# Side-chain substitutions in a nanobody modelled against YtxJ

A lone cysteine, set in a loop beside a helix, marks the site considered here on the bacillithiol system redox-active protein YtxJ from an Acidobacteriota bacterium. The binder is a 114-residue nanobody. All structures and effects on binding are computed rather than measured, and may be mistaken.

Target sequence: MVHRVSNTIVTLLQGPSELMVLDSAEVLEDAIATSEERLVLLFKHSVTCGTSAQAYDELLGHLSTGQHTTQYVIVTVQTHRDLSDAVAARFKVRHETPQTLLIHKGQVVWEASHFSVTAETIKSAIDRYAPNRSMA

Starting nanobody: QVQLVETGGGLVQPGGSLRLSCTASGFNLGFYAMTWYRQAPGKQRELVAVINASGNKTNYTDSVRGRFTISRDNTKNMVYLQMNSLKPEDTAVYYCNVLFFPSWGQGTQVTVSS

Predicted complex (target, then binder):
């Protein structure tokens, strides 16, 4: 059985240890550098928007499903609009909230916005674009 | 402008109780799972308790389980932390937040000493 609802009990116990808060240009540059070796998923969040809260909950549900090699990053537009704008400019994508960007080797390889941001679509995208590991 | 506000801290003796309150200006807490954190001097901020958006699921770090109760009243845009059987180890500044929200309120000081 798969639990895909907002289960904060699972989140607290498991901890989304790979979710980073984008609060500086340095964090953004570190995430871009990380994308050279593993996937980075960047979530644009609006705390005042119910659709974005639902997508946030879907992301937390996804994070609770086990170990992830993907690095996860969240930017909140109410507190860091300049960084949200920098993301849109850097990757040449239209700003949306909620929005997920899957980044590999400095490029967005997959995007979902609004109601398309679900635990299932996130998992499917990560599975599709995950680097193939052939040696240690 | 979005802001979190914590109140209800104070000085209490070991074994005492306090009730902390959390509200937000600029957004509706009812959309979110809410957390209480604490930070003792010289230590990293740690999670204490979490409550889901509807208020029917909660969890706690082991050191407070059975002594602290998180609750919420979404009609008042409020989240609470009832702290019972307080110990000196509970001394900290307490903060509420949405998980991974980058801005913090000023927090509220809880001091447990004899």
């Amino acid at each position: 059985m798969v639990h895909r609802v907002s289960n904060t009990i699972v989140t607290l116990l498991q901890g989304p240890s790979e979710l980073m808060v984008l609060d500086s240009a340095e964090v953004l540059e570190d995430a871009i550098a990380t994308s050279e070796e593993r996937l980075v998923l960047l979530f644009k969040h609006s705390v005042t928007c119910g659709t974005s809260a639902q997508a946030y909950d879907e992301l937390l549900g996804h994070l609770s499903t086990g170990q992830h090699t993907t690095q996860y990053v969240i930017v909140t537009v109410q507190t860091h609009r300049d960084l949200s704008d920098a993301v849109a400019a850097r990757f040449k994508v239209r700003h949306e909230t909620p929005q997920t960007l899957l980044i590999h080797k400095g490029q967005v390889v997959w995007e979902a916005s609004h109601f398309s941001v679900t635990a299932e679509t996130i998992k499917s995208a990560i599975d599709r674009y995950a680097p193939n590991r052939s040696m240690a | 402008q979005v802001q979190l506000v914590e109140t209800g801290g104070g000085l209490v003796q070991p074994g005492g109780s306090l009730r902390l309150s959390c509200t937000a200006s600029g957004f509706n807490l009812g959309f979110y799972a809410m957390t209480w954190y604490r930070q003792a001097p010289g230590k990293q901020r740690e999670l204490v308790a979490v409550i889901n958006a509807s208020g029917n699921k909660t969890n706690y770090t082991d050191s407070v389980r059975g002594r602290f109760t998180i609750s919420r009243d979404n009609t008042k845009n409020m989240v609470y932390l009832q702290m019972n059987s307080l110990k000196p180890e509970d001394t900290a500044v307490y903060y509420c937040n949405v998980l991974f929200f980058p801005s913090w309120g000023q927090g509220t000081q809880v001091t447990v000493s004899s």

Numbering runs sequentially along each chain and follows no antibody scheme. Initially, the binder's CDR1 meets the target around H45, V47 and A53, CDR2 reaches target I9 and L13, and CDR3 lies across target Y56, L60 and T76. Each candidate is compared with its parent, the best design so far, and its substitutions carry forward only if it replaces that parent. All substitutions are in the binder.

## N28I, N56D and N59Y

Modelling suggests that with N28I, N56D and N59Y the binder gains affinity, and this candidate becomes the parent. In CDR2, N59 lay against target L13, whereas Y59 rests on target V10 and hydrogen-bonds to Q14, a pairing suited to a ring with a polar tip. Neither asparagine at 28 nor at 56 had a steady partner; I28 now grazes target V47 and T48, while binder D56 remains free. The pose also shifts, bringing binder Y37 onto target L13 and binder L99 onto target I9, so no single substitution can take the credit.

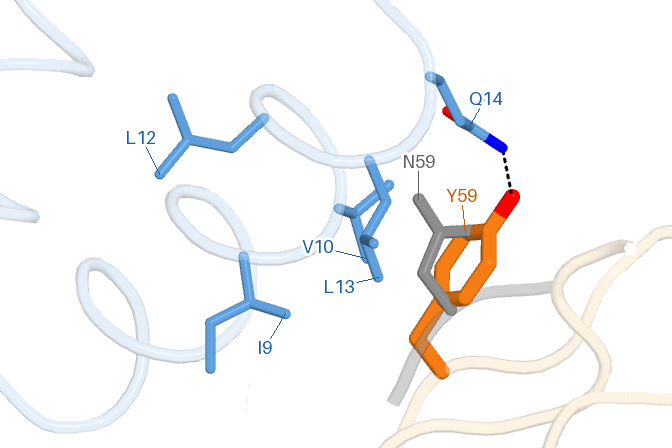
N59Y beside target V10, L13 and Q14, with the old side chain in gray, the new in orange and target residues in blue. Only one of the repeated predictions is pictured each time, with dashes for its possible hydrogen bonds; some don't hold up in repeat predictions, and the text doesn't count them.

## Y32D and L99Y

On this prediction, Y32D and L99Y make binding far weaker. In the parent, Y32 of CDR1 hydrogen-bonds to target H45 and lies against H45, A53 and Y56, while L99 of CDR3 sits among target I9, L12, L13 and L60. The candidate cannot be placed reliably. Aspartate plausibly puts charge where a ring is needed, and tyrosine may crowd the leucine's niche.

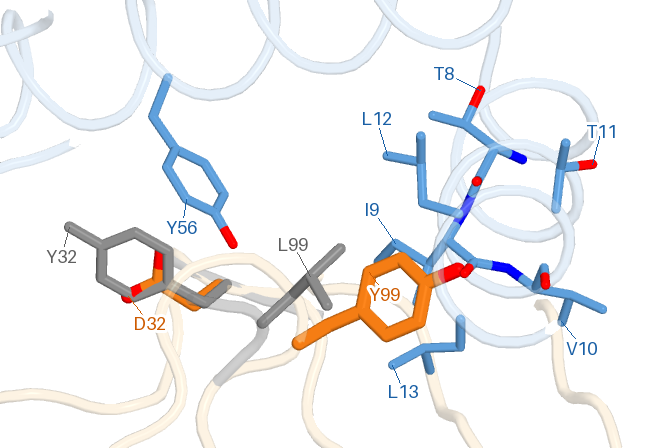
L99Y and Y32D laid onto the parent's pose, near target I9, L12, L13 and Y56.

## F27H, K57N and F100I

The computed change in binding for F27H, K57N and F100I is a large decrease. The parent's F27 touches target V47, K57 touches target H3, and F100 occupies a hydrophobic patch of target L12, L19, L60 and I74. No trustworthy complex emerges. Isoleucine may fill that patch poorly, although the more polar histidine or shorter asparagine could also contribute.

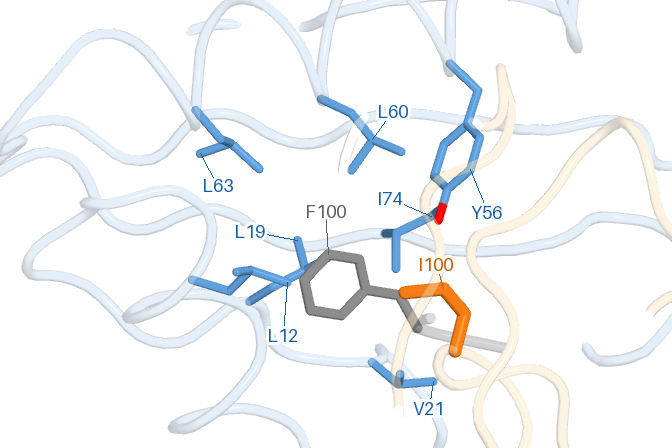
F100I among target L12, L19, L60 and I74.

## F31Y, Y32F and K57R

It would seem that F31Y, Y32F and K57R leave predicted affinity far lower. The position of the binder becomes uncertain. In CDR1, F31Y adds a hydroxyl to a ring that covered target C49, G50 and A53, and Y32F removes the hydroxyl that presumably bonds to target H45. K57R keeps the charge beside target H3, but even these conservative exchanges are poorly tolerated together.

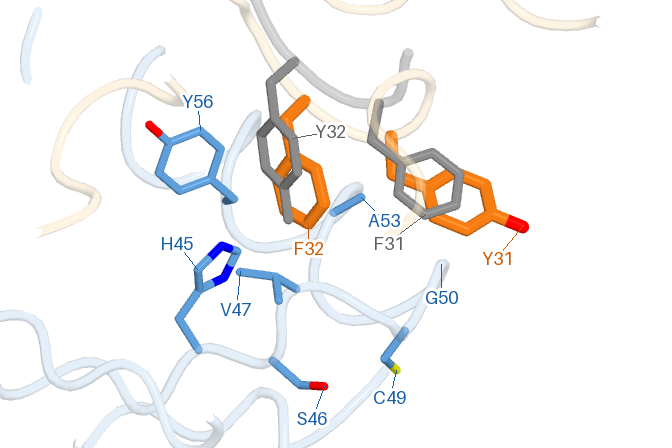
Y32F and F31Y near target H45, C49, G50, A53 and Y56.

## V50A, K57Y and P102R

As a result of V50A, K57Y and P102R, modelled affinity is lost. The compact P102 of CDR3 fitted against target V21, T76, T79 and H80, but arginine keeps only V21. In CDR2, V50 leaned on target I9, whereas alanine merely brushes I9 and L13, and Y57 trades the lysine's contact with target H3 for S6. Binder L99 also leaves target I9 and L60. Thinner packing is a likely explanation.

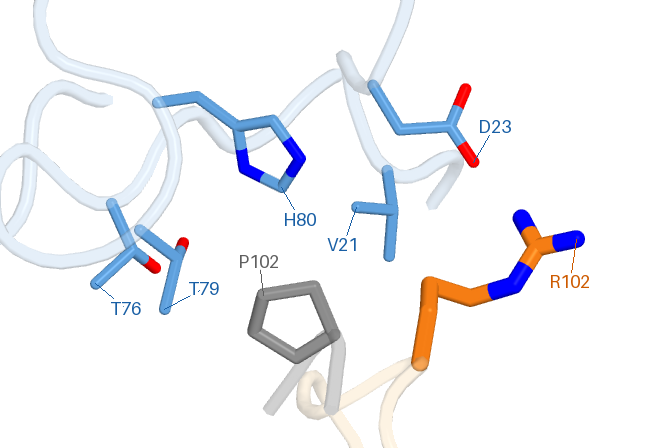
P102R near target V21, T76, T79 and H80.

## F31T, Y32F and K57H

The model reads F31T, Y32F and K57H as a severe loss for binding. It finds no dependable arrangement of the chains. Threonine removes the ring over target G50 and A53, and histidine replaces the lysine beside target H3. Y32F again removes the likely partner for target H45, which makes it a suspect, though its effect is not isolated.

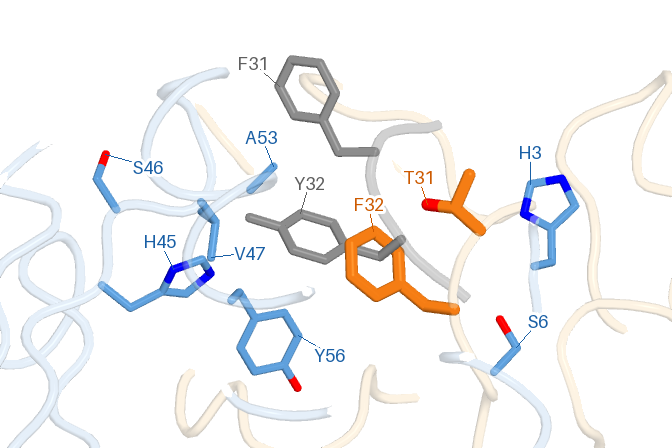
Y32F and F31T near target H45, V47, A53 and Y56.

## K57Y and P102Y

Modelling suggests that K57Y and P102Y cost the binder affinity. Y57 reaches target S6 and V10 in place of H3. Y102 retains target V21 and H80 but gives up the proline's contacts with T76 and T79, and binder F100 loses target I74. Both tyrosine and arginine may be too large for position 102, but each comes with K57Y, which could be responsible instead.

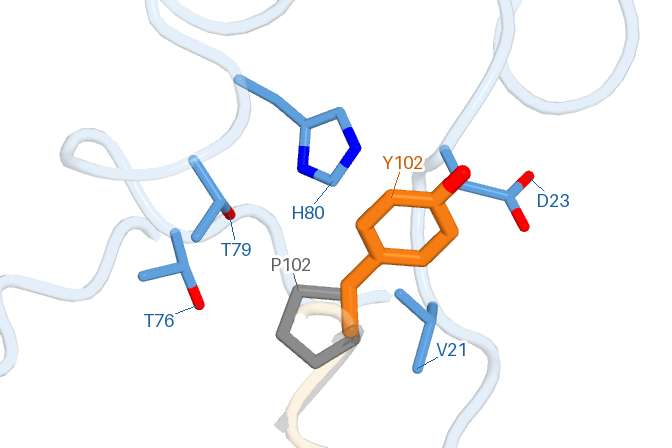
P102Y near target V21, T76, T79 and H80.

## I28N, D56S and Y59N

On this prediction, I28N, D56S and Y59N make binding weaker. Restoring the asparagines removes the light touch of I28 on target V47 and T48 and the hold of Y59 on target V10 and Q14. Binder position 56 has no steady partner before or after. The pose shifts and binder Y37 leaves target L13, consistent with the larger side chains helping to seat the nanobody.

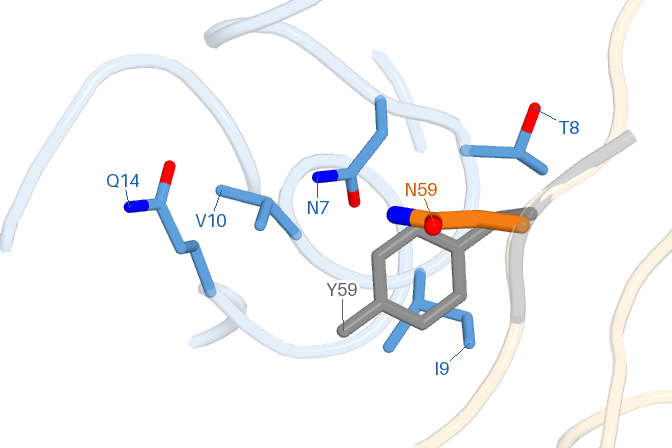
Y59N near target I9, V10 and Q14.

## Y32F, D56N and Y59N

For Y32F, D56N and Y59N, computed binding falls steeply. No pose is credible enough to supply new contacts. The asparagines are those of the starting design, and the preceding candidate gave up binder D56 and Y59 at a smaller cost. The comparison points toward Y32F and the loss of its bond to target H45.

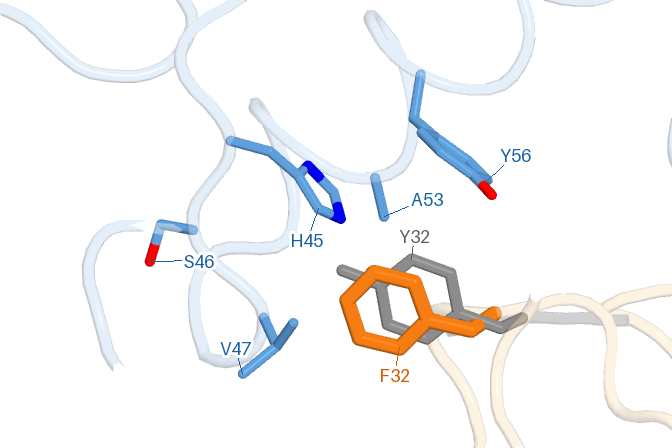
Y32F near target H45, A53 and Y56.

## L29S and Y59N

L29S and Y59N appear to leave modelled affinity lower. Position 29 in CDR1 has no steady target contact either way, and N59 forfeits the tyrosine's contacts with target V10 and Q14. In the shifted pose, binder I28 gains a backbone hydrogen bond with target V47, but binder Y32 parts from target H45 and binder Y37 from target L13. The new bond apparently does not compensate.

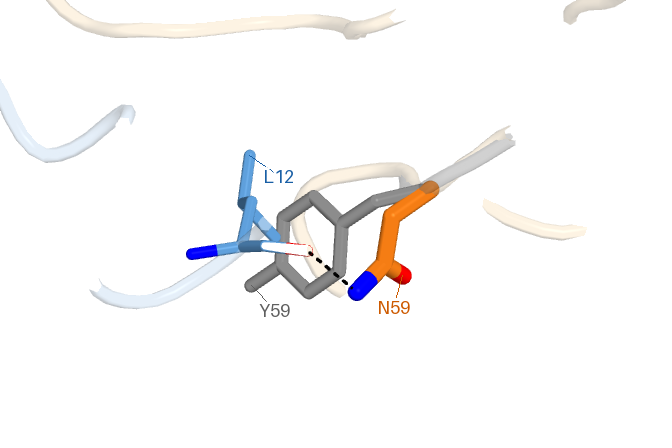
Y59N near target L12, with the parent laid onto the new pose.

## Y32N and F100D

With Y32N and F100D, much of the predicted affinity is lost. The binder no longer docks convincingly. Asparagine can form hydrogen bonds but lacks the tyrosine's reach and its broad face against target H45, A53 and Y56. Aspartate would bring charge into the hydrophobic patch around target L19 and L60, probably at a high cost in shed water.

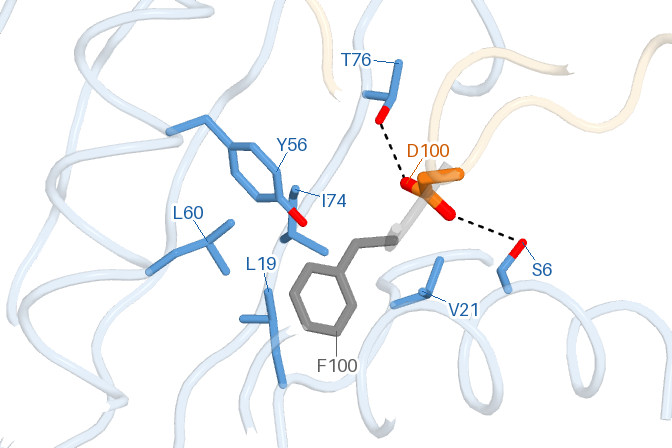
F100D near target L19, L60 and I74.

## G30N, F31I and Y32F

In the model, G30N, F31I and Y32F amount to a heavy loss for binding. The geometry of the complex is left unresolved. G30 had no steady target contact, though replacing glycine may restrict CDR1. Isoleucine lacks the flat face that F31 offered target C49, G50 and A53, and F32 once more cannot supply a hydroxyl to target H45.

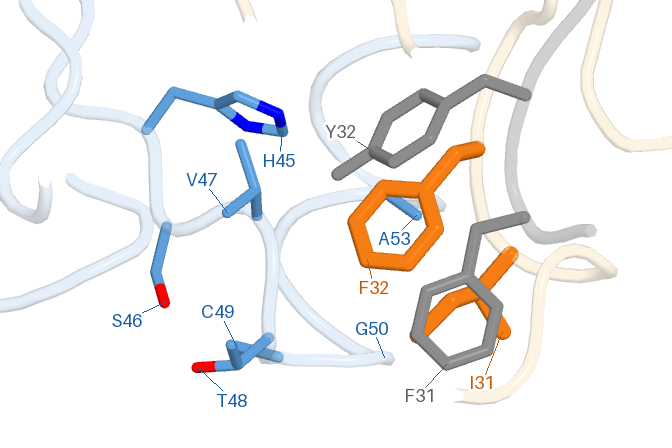
Y32F and F31I near target H45, C49, G50 and A53.

## L29F, K57I and S103T

Modelling suggests that L29F, K57I and S103T raise affinity, and the candidate becomes the parent. The altered side chains do not themselves explain this: position 29 still has no steady partner, I57 loses the lysine's contact with target H3, and T103 in CDR3 only skims target T79, as serine did. Binder F101 even leaves target T76 and T79. However, binder I28 gains a backbone hydrogen bond with target V47 and closer packing against T48, so the benefit may come indirectly from a better seated CDR1.

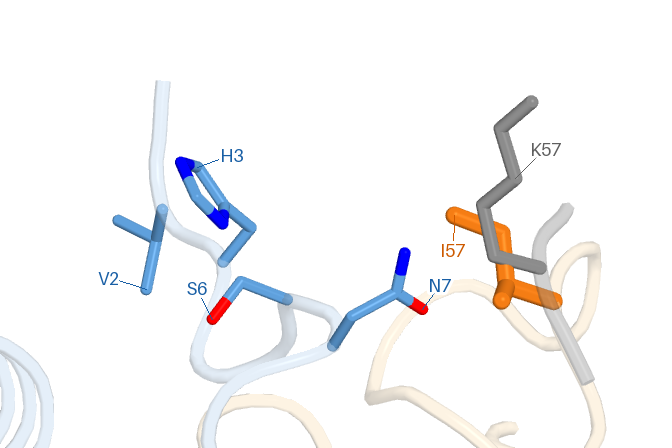
K57I near target V2, H3, S6 and N7.

## Y32F and T103L

On this prediction, Y32F and T103L make binding much weaker. L103 presses more closely than threonine against target T79, while binder V2 and P102 lose that residue. F32 stays against target A53 and Y56 and adds H3 and V47, but loses both the packing and the hydrogen bond with H45. Extra nonpolar contact seems a poor replacement for that polar link, although L103 may share the blame.

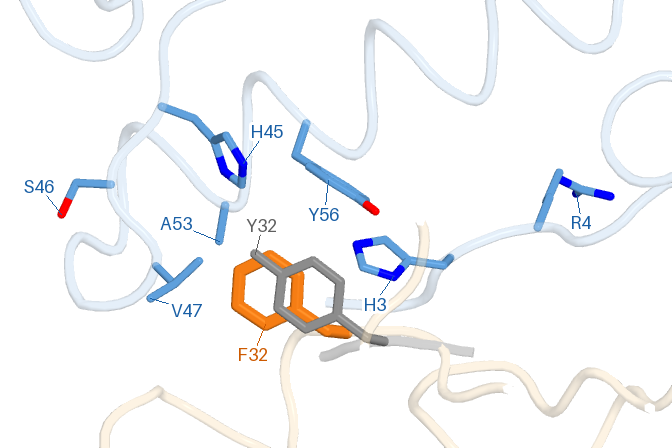
Y32F near target H3, H45, V47, A53 and Y56.

## A33G and L99P

The computed effect of A33G and L99P is an increase in binding, and this candidate becomes the parent. G33 in CDR1 gives up the alanine's faint contact with target I9. P99 keeps target L12 and the backbone hydrogen bond to target Y56, while exchanging the leucine's contacts with I9, L13 and L60 for T8. Binder Y59 loses its bond to target Q14. The gain is not obvious from these contacts; proline may stiffen CDR3 in a useful shape, with glycine making room nearby.

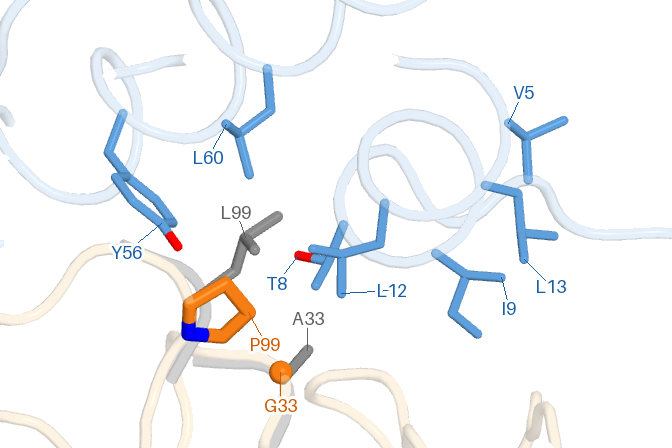
L99P and A33G near target T8, I9, L12 and Y56.

## I28A, D56N and I57K

It would seem that I28A, D56N and I57K leave predicted affinity far lower. In the current parent, I28 lies against target T48 and C49 and bonds to the V47 backbone, binder D56 now forms a salt bridge with target R4, and I57 lies along target R4, V5 and S6. The candidate has no reliable placement. Alanine shrinks the packing surface, asparagine removes the bridging charge, and lysine may be repelled by R4.

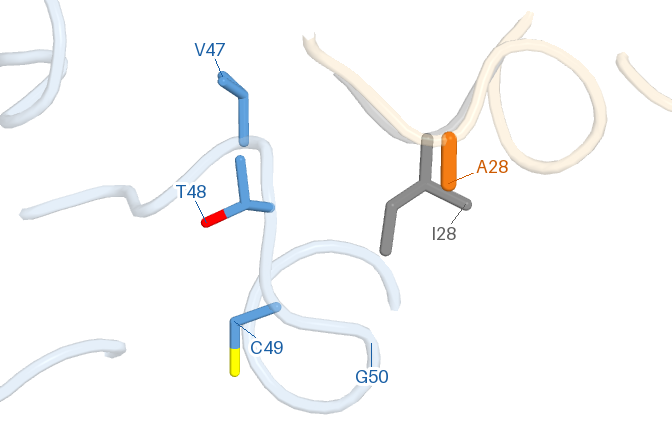
I28A laid onto the parent's pose, near target V47, T48, C49 and G50.

## What the predictions favor

The best design combines N28I, L29F, A33G, N56D, K57I, N59Y, L99P and S103T. It is predicted to bind far better than the start, through a confidently modelled interface.

Its sequence: QVQLVETGGGLVQPGGSLRLSCTASGFIFGFYGMTWYRQAPGKQRELVAVINASGDITYYTDSVRGRFTISRDNTKNMVYLQMNSLKPEDTAVYYCNVPFFPTWGQGTQVTVSS

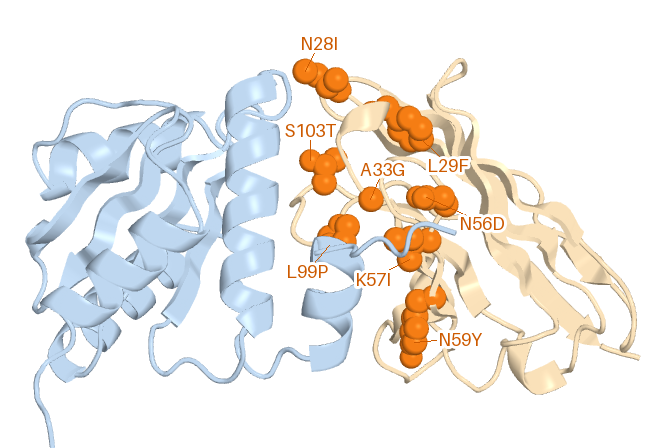
The final complex, with the target in pale blue, the binder in pale orange and side chains that differ from the start as orange spheres.

In CDR1, the predictions favor a tyrosine at 32, bonded to target H45 and resting against A53 and Y56. Every candidate replacing it fares far worse, although it is never changed alone. Beside it, they favor hydrophobic side chains, F27, I28 and F31, over the target stretch from V47 to A53.

In CDR2, they favor an acid at 56 facing target R4, a nonpolar residue at 57 along target R4 to S6, and a tyrosine at 59 against target I9 and L13. In CDR3, they favor F100 on the patch of target L12, L19 and L60, with compact prolines at 99, by target T8 and L12, and at 102, by target T76, T79 and H80.

They argue against removing the hydroxyl or ring at binder position 32, shrinking or charging 100, enlarging 102 and returning 59 to asparagine. Because the substitutions come in groups, each of these preferences remains an inference.